A binder for this glutaredoxin from Alphaproteobacteria has to solve a problem of mixed chemistry. The site runs across loops and helices where aromatic rings and prolines lie among glutamines, charged side chains and the open backbone of glycines. Covering the nonpolar parts also takes water away from their polar neighbours, which then need new partners.

The target sequence: MSGIHEFIDNEVKTNDVVLFMKGTPQFPQCGFSGQVVQILDYLGVDYKGVNVLADAEIRQGIKDYSNWPTIPQLYVKGEFVGGCDIVREMFQSGELQTHLQGQGVAVRGAA

The starting binder, a nanobody (VHH): QVQLVETGGGLVQPGGSLRLSCTASGFNVINSIMNWVRQAPGKGLEWLSRILDLEGFTKYADSVKGRFTISRDNAKNTLYLQMNSLQPDDTAVYFCARTSFDYYDASSVYYSWGQGTQVTVSS

In silico complex, binder last:
């Protein structure tokens, strides 16, 4: 297991929600990454953003780790959920909210 | 043509309050993701707060949570930042900013910035 693979594995397993993205949650640098940020902010989810543009090893490593070719990538409780298109589809259907709640992640409006 | 103009900055004593305004033209603030960002002397940009175009939900940086409140006035097309309990380390130029995403060209992110307004907290 490479050093970058170990780093990524640790990040996704020690944080409840992790978003590997282009840019930061404060300043997304890609519209795909920005759309996932908007969804998570709407749902009131606490998450850790990892900016893959800050380190080329992270950018390539996350693609190898997930066997998924694109950024962003959302992880919940150590499990890869999907990229922008999957996350957006799950949000629109209500499935994302249900999945997060089922994993014990706080979501706005779960009263 | 998108334009953002910040006003309301000034000199205030520690513990004081200020309300910043950001008047927008060329778009409607209620339909946009709007932010407050500051830059202290010799430092990088620090994001402070965001108000979403979806129901107007808000988010804050930990450094200002509980002291700062973002809001908007639809009729005046104006974004506000209420700043309470100001301290010397809040001294900075404060900018409002619009973040846009193109749903049809999702590789594109656009930022629009105002010129900034100076806030100085000093006794």
């Amino acid at each position: 297991m490479s050093g970058i693979h170990e780093f990524i594995d640790n990040e996704v397993k020690t944080n409840d929600v992790v978003l590997f993205m282009k840019g930061t949650p404060q300043f997304p640098q890609c519209g795909f990454s920005g759309q996932v940020v908007q969804i998570l902010d709407y749902l009131g989810v606490d998450y850790k953003g990892v900016n893959v543009l800050a380190d080329a090893e992270i950018r390539q490593g996350i693609k190898d780790y997930s066997n998924w070719p694109t950024i962003p990538q959302l992880y919940v409780k150590g499990e890869f959920v999907g990229g922008c298109d999957i996350v957006r589809e799950m949000f629109q259907s209500g499935e994302l909210q249900t999945h997060l709640q089922g994993q014990g992640v706080a979501v706005r409006g779960a009263a | 043509q998108v334009q953002l103009v910040e006003t309301g900055g000034g000199l205030v004593q520690p513990g004081g309050s200020l309300r910043l305004s950001c008047t927008a033209s060329g778009f409607n603030v209620i339909n946009s993701i709007m932010n407050w960002v500051r830059q202290a002397p010799g430092k990088g940009l620090e994001w402070l707060s965001r108000i979403l175009d979806l129901e107007g939900f808000t988010k804050y940086a930990d450094s200002v949570k509980g002291r700062f409140t973002i809001s908007r006035d639809n009729a005046k097309n104006t974004l506000y930042l209420q700043m309470n309990s100001l301290q010397p380390d809040d001294t900075a130029v404060y900018f409002c900013a619009r973040t846009s995403f193109d749903y049809y060209d999702a590789s594109s992110v656009y930022y629009s910035w105002g010129q900034g307004t100076q806030v100085t907290v000093s006794s």

All structures and outcomes here are computed predictions, and none is measured. Residues are numbered sequentially along each chain, without an antibody numbering scheme. Each variant is made from the best design so far and compared with it.

Predicted affinity for the target after L54I is reduced. This change in the binder's CDR2 loop keeps the side chain's size and moves its branch closer to the backbone. Neither the starting design nor the variant can be placed reliably on the target, so contacts cannot explain the loss, and Leu54 stays.

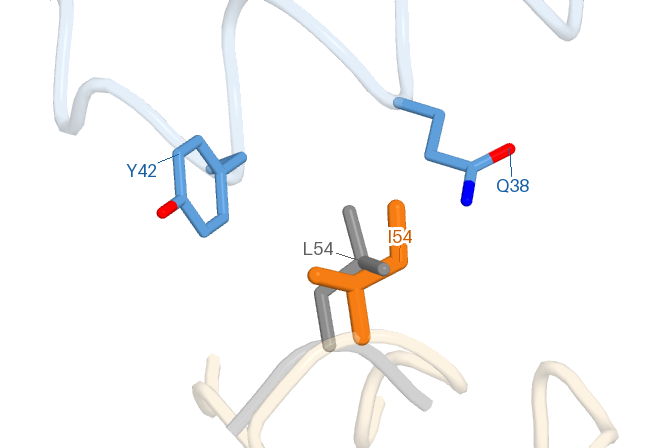
L54I with target Gln38 and Tyr42, the old side chain in gray, the new one in orange and the target residues in blue. Each close-up shows one of several predicted models, with close polar atoms joined by dashes; some don't hold up in repeat predictions, and the text doesn't count them.

Following R50T, the target is expected to be bound less well than by the starting design. A long, positively charged CDR2 side chain becomes short and neutral. The binding geometry is uncertain with either residue, so the loss cannot be traced to a partner on the target.

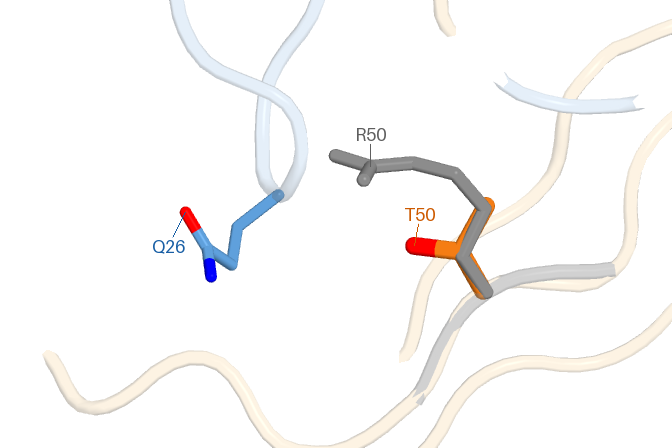
R50T with target Gln26, the old binder overlaid on the new pose.

F57R is a probable impairment to modelled binding. It trades an aromatic ring in CDR2 for a flexible, charged chain. The lost nonpolar surface may matter, but there is no dependable pose before or after to support that reading.

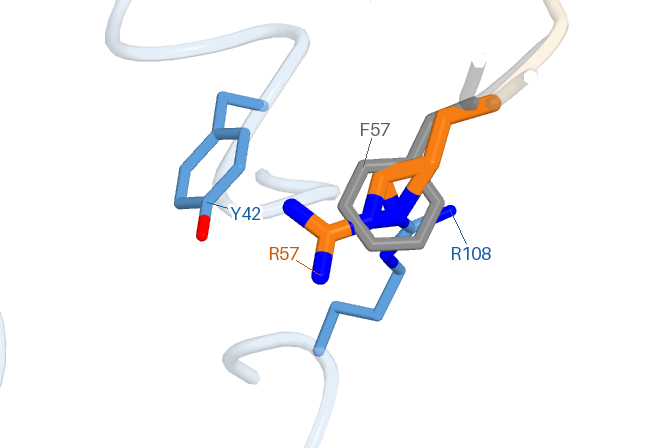
F57R with target Tyr42 and Arg108.

When F57T is introduced, the predicted complex is weaker. The placement again stays unresolved. With both a long charged residue and a small polar one falling short, the tentative inference is that this CDR2 position prefers a ring or a nonpolar surface, and the binder keeps Phe57.

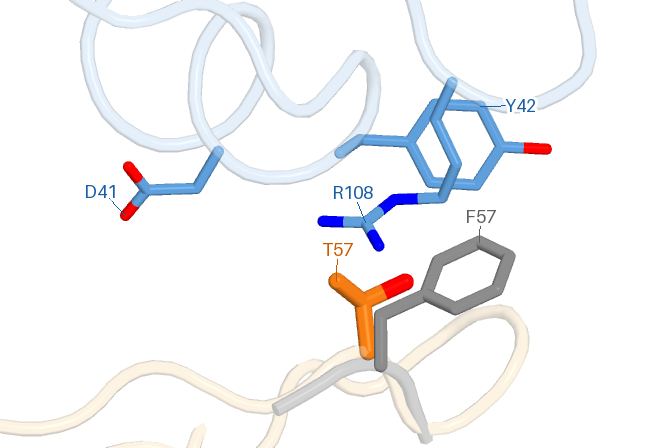
F57T with target Asp41, Tyr42 and Arg108.

Against the best design so far, F101G+S108T is predicted to leave the nanobody a poorer binder. Both changes lie in CDR3, where one removes a ring and frees the backbone and the other adds a methyl group. Their effects cannot be separated, and no trustworthy contacts are available to interpret them.

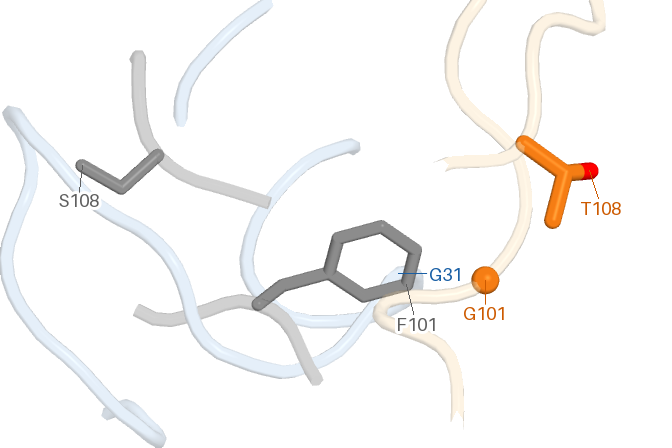
F101G+S108T with target Gly31, the old binder overlaid on the new pose.

Computed binding after I30R+D53Y moves downward. The variant adds a positive charge to CDR1 and replaces a negative one in CDR2 with a bulky phenol. It finds no settled position on the target, and either change could be responsible.

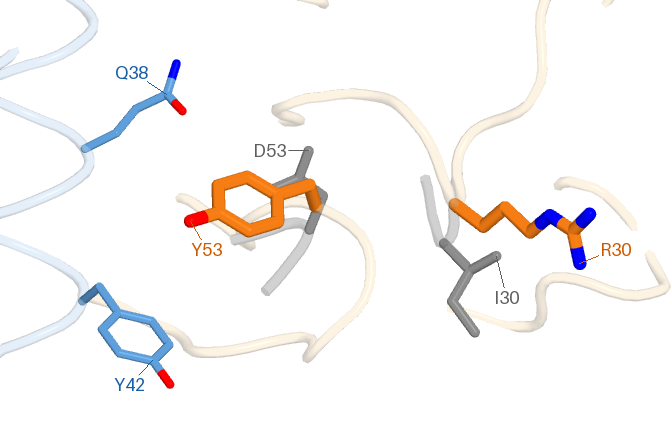
I30R+D53Y with target Gln38 and Tyr42.

Predicted affinity after F101N+A106L is reduced. One CDR3 position becomes smaller and polar while another gains nonpolar bulk. The complex is too uncertain to show what either does, and the starting design remains the best so far.

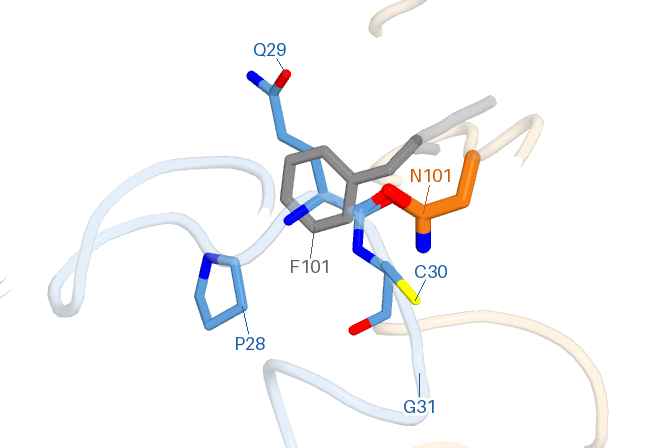
F101N with target Pro28, Gln29, Cys30 and Gly31, the old binder overlaid on the new pose.

Following T99L, the target is expected to be bound far better than by the starting design. With threonine at this position near the base of CDR3, the binder has no reliable placement. With leucine it takes up a defined one, and Leu99 rests against target Pro28. A longer, wholly nonpolar side chain suits a proline ring, and it may also help set the shape of CDR3. T99L is carried forward.

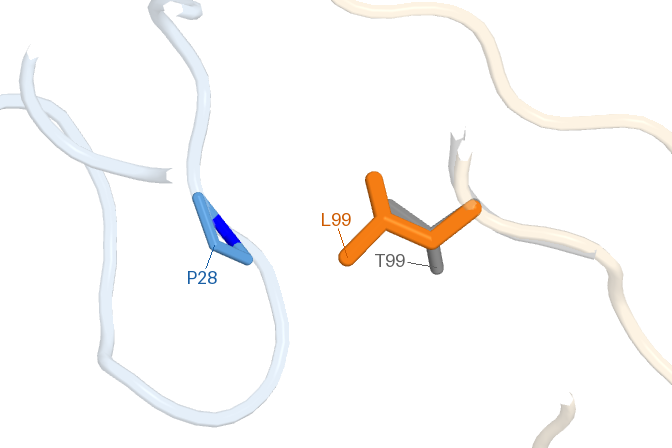
T99L with target Pro28.

R50Y is a probable impairment to modelled binding, and a large one. In the best design so far, binder Arg50 hydrogen bonds to the backbone of target Pro25 and Gln26 and forms a salt bridge with target Asp41, linking a loop to a helix. With tyrosine the defined pose is lost. A neutral ring presumably cannot replace the charge and spread of hydrogen bond donors that arginine offers, which also fits the earlier loss with threonine.

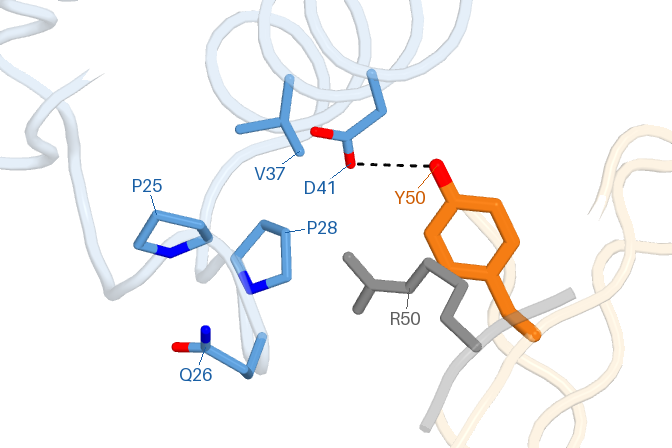
R50Y with target Pro25, Gln26, Pro28, Val37 and Asp41.

When F57N+K59Y is introduced, the predicted complex is far weaker. Beforehand, binder Phe57 lies against target Tyr42 and Arg108, and its CDR2 neighbour Lys59 pairs with the charge of target Asp41. Afterwards the binder can no longer be placed with confidence. The loss agrees with the other polar replacements of Phe57, but the salt bridge goes at the same time, so neither change can take the blame alone.

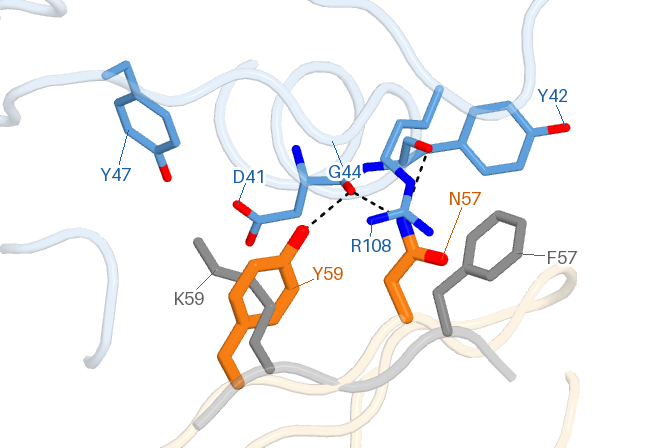
F57N+K59Y with target Asp41, Tyr42, Gly44, Tyr47 and Arg108.

Against the best design so far, L52I is predicted to make a much poorer binder. Leu52 in CDR2 touches both Asp41 and Tyr42 of the target, whereas isoleucine reaches only Asp41. The effects spread: binder Ser107 loses its contact with target Phe32, its backbone hydrogen bond with target Gly31 passes to binder Ala106, and binder Trp113 leaves target Phe27. Since the two residues are isomers, shape is the likely cause, with the earlier branch altering how the whole binder sits.

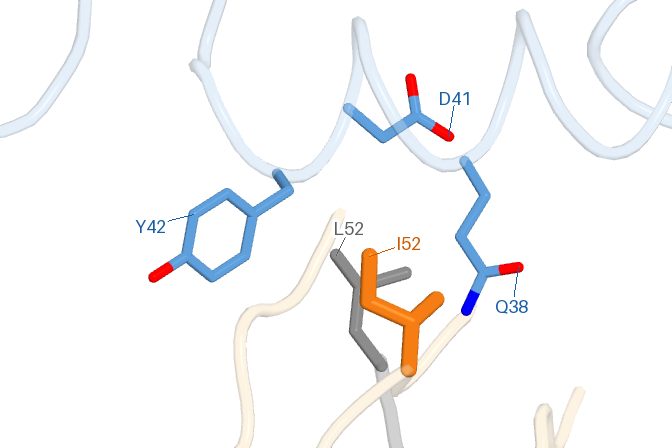
L52I with target Gln38, Asp41 and Tyr42.

Computed binding after Y111F moves neither clearly up nor down. The CDR3 ring stays against target Phe27, but without its hydroxyl it cannot hydrogen bond to the backbone of target Pro28. Binder Asp53 also loses its hydrogen bond to target Gln38, and binder Phe101 and Ser107 lose side contacts with target Gly31 and Phe32, respectively. These losses appear to cost little, suggesting that the ring matters more than the hydroxyl. With no gain from the change, Tyr111 stays.

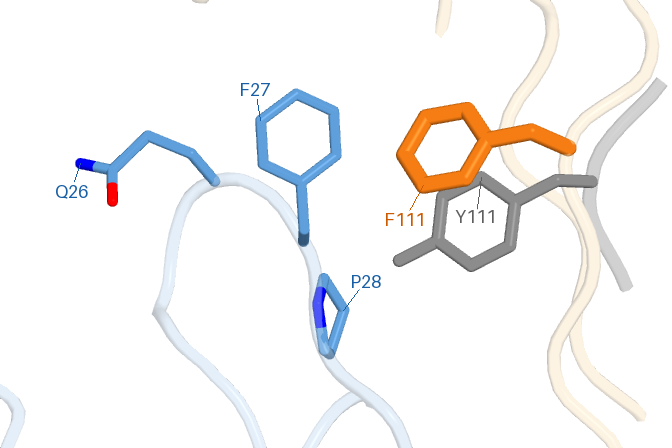
Y111F with target Gln26, Phe27 and Pro28.

Predicted affinity after V109L is improved. Valine at this CDR3 position covers target Gln29 and Cys30, and leucine extends that cover to Pro28 and Gly31. Binder Phe101 also gains a contact with target Gln35. The extra reach probably lets the side chain lie along more of the target loop, where proline offers a nonpolar face and glycine allows a close approach. V109L joins T99L in the best design so far.

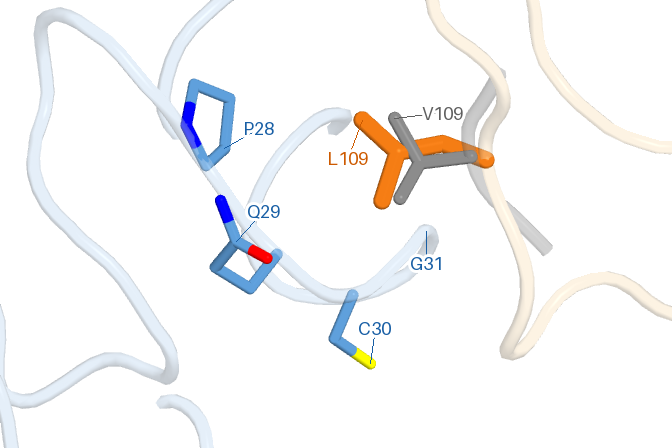
V109L with target Pro28, Gln29, Cys30 and Gly31.

Following S107V, the target is expected to be bound less well. Ser107 in CDR3 makes a backbone-to-backbone hydrogen bond with target Gly31 and leans on target Phe32. Valine holds no consistent contact, and binder Phe101 slips away from Gly31 as well. A side chain can thus decide whether a backbone bond forms, here perhaps because a branched residue crowds the approach or bends the loop differently. Ser107 stays.

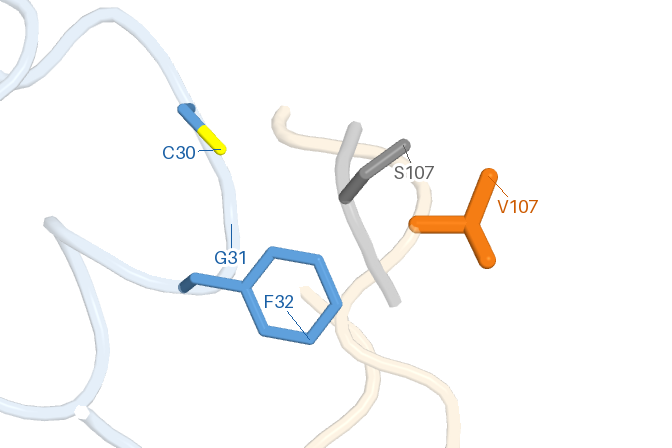
S107V with target Cys30, Gly31 and Phe32.

E55D is a probable impairment to modelled binding. Glu55 in CDR2 lies against target Tyr42. The shorter aspartate gives that up for a salt bridge with target Arg108, while binder Lys59 gains packing against target Asp41. A new charge pair can be worth little when water competes for it, and this one apparently does not repay the lost contact with the ring. Glu55 stays.

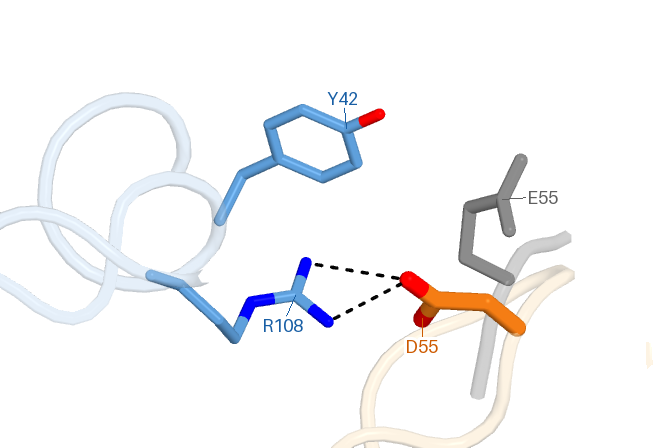
E55D with target Tyr42 and Arg108.

When A106E+L109V is introduced, the predicted complex is weaker. In CDR3, glutamate still touches target Phe32 as alanine does, but its backbone hydrogen bond shifts from Phe32 to Gly31. Valine withdraws from target Pro28 and Gly31, and binder Phe101 and Ser107 lose their contacts with target Gln35 and Phe32, respectively. Undoing a favourable leucine could account for the result, so the effect of the glutamate is unresolved. Neither change is kept.

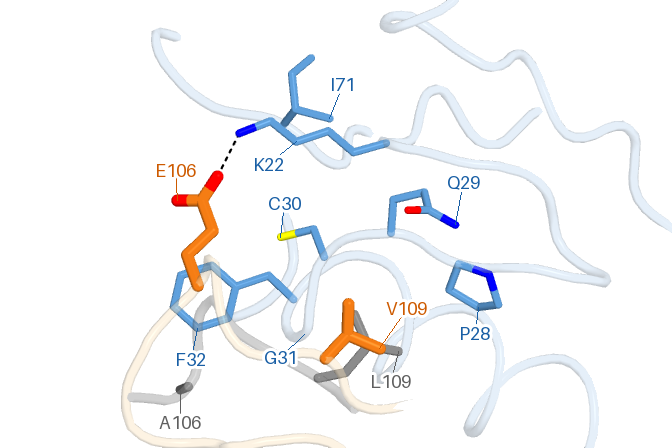
A106E+L109V with target Lys22, Ile71 and the stretch from Pro28 to Phe32.

Against the best design so far, A106L+S108K is predicted to make a better binder. Leu106 keeps alanine's backbone hydrogen bond and contact with target Phe32, and adds a hydrogen bond from its backbone to target Gln35. Binder position 108, also in CDR3, only grazes target Gly31 as either serine or lysine. Leucine beside an aromatic ring is a plausible source of the gain, but no variant isolates it. Its earlier appearance in a losing variant comes with F101N and without a defined pose, so that comparison settles little. Both changes are carried forward.

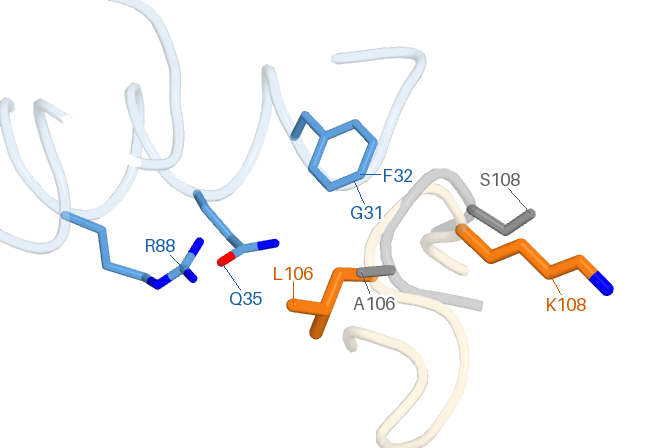
A106L+S108K with target Gly31, Phe32, Gln35 and Arg88.

Computed binding after L109V moves downward. The shorter CDR3 side chain again keeps target Gln29 and Cys30 while losing Pro28 and Gly31. Binder Leu99 regains a contact with Pro28, evidently without making up the difference. Made alone, this reversal supports the value of leucine's reach, and Leu109 stays.

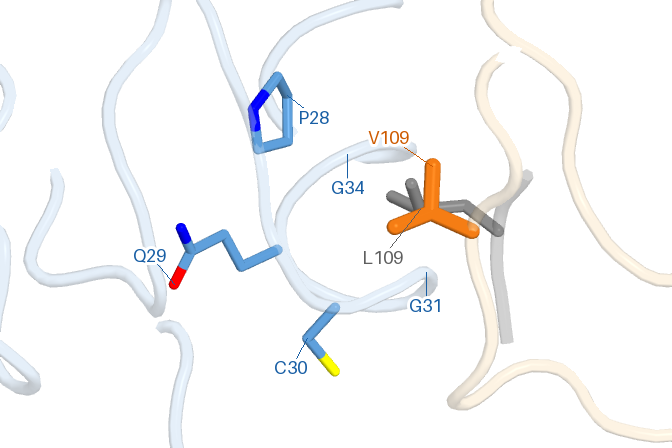
L109V with target Pro28, Gln29, Cys30, Gly31 and Gly34.

Predicted affinity after L109N is reduced. The binder adopts a different pose, in which Asn109 leaves the target stretch from Pro28 to Gly31 and instead meets target Gln38, touching it and hydrogen bonding to it through the binder's backbone. Asparagine is close to leucine in shape but polar. Together with the valine results, this suggests that the position needs both length and nonpolar character.

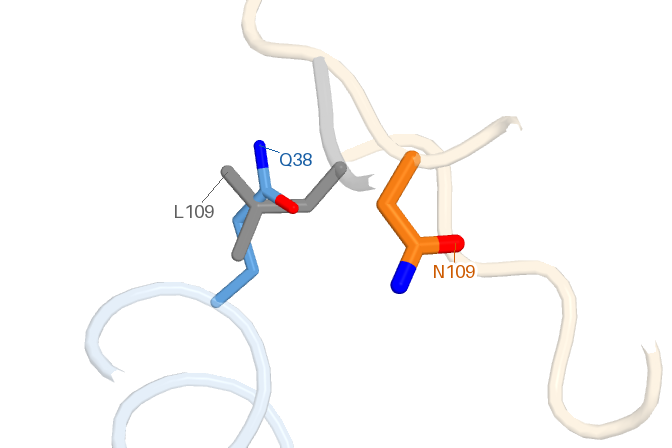
L109N with target Gln38, the old binder overlaid on the new pose.

The best design overall carries T99L+A106L+S108K+V109L. It is predicted to bind far better than the starting design, and its interface is modelled with confidence.

Its sequence: QVQLVETGGGLVQPGGSLRLSCTASGFNVINSIMNWVRQAPGKGLEWLSRILDLEGFTKYADSVKGRFTISRDNAKNTLYLQMNSLQPDDTAVYFCARLSFDYYDLSKLYYSWGQGTQVTVSS

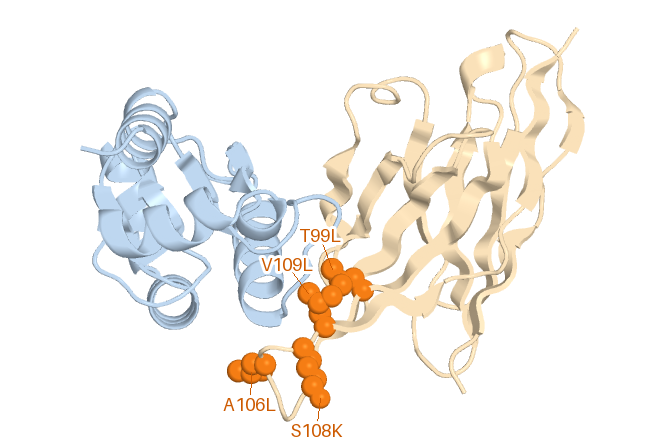
The whole final complex, with the target in pale blue, the binder in pale orange and the side chains that differ from the start as orange spheres.

The predictions favour a binder whose CDR3 covers the target from Phe27 to Gln35 with nonpolar side chains while pairing backbone with backbone. Leucine at binder position 99 gives the largest gain, although its contact with target Pro28 is absent from the final interface, so direct packing does not fully explain it. Position 109 favours leucine over a shorter or polar residue. Leu106 and Ser107 of the binder bond to the backbone of target Phe32 and Gly31, with serine preferred to valine at 107 and Leu106 supported only in combination with Lys108. Binder Phe101 covers target Gly31, Gly34 and Gln35, and either tyrosine or phenylalanine serves at 111 against target Phe27. Framework Val37 and Trp47 also meet that ring, though neither is varied here.

Around target Asp41 and Tyr42, the predictions favour leaving CDR2 as it is. Binder Arg50 and Lys59 supply positive charge to the aspartate, with the arginine also holding the target loop's backbone, while binder Leu52, Glu55 and Phe57 gather around the tyrosine. The changes to avoid are removing arginine at 50, putting a polar residue at 57, shortening the acid at 55 for the sake of a salt bridge, and placing a side chain that branches next to the backbone at 52, 99, 107 or 109.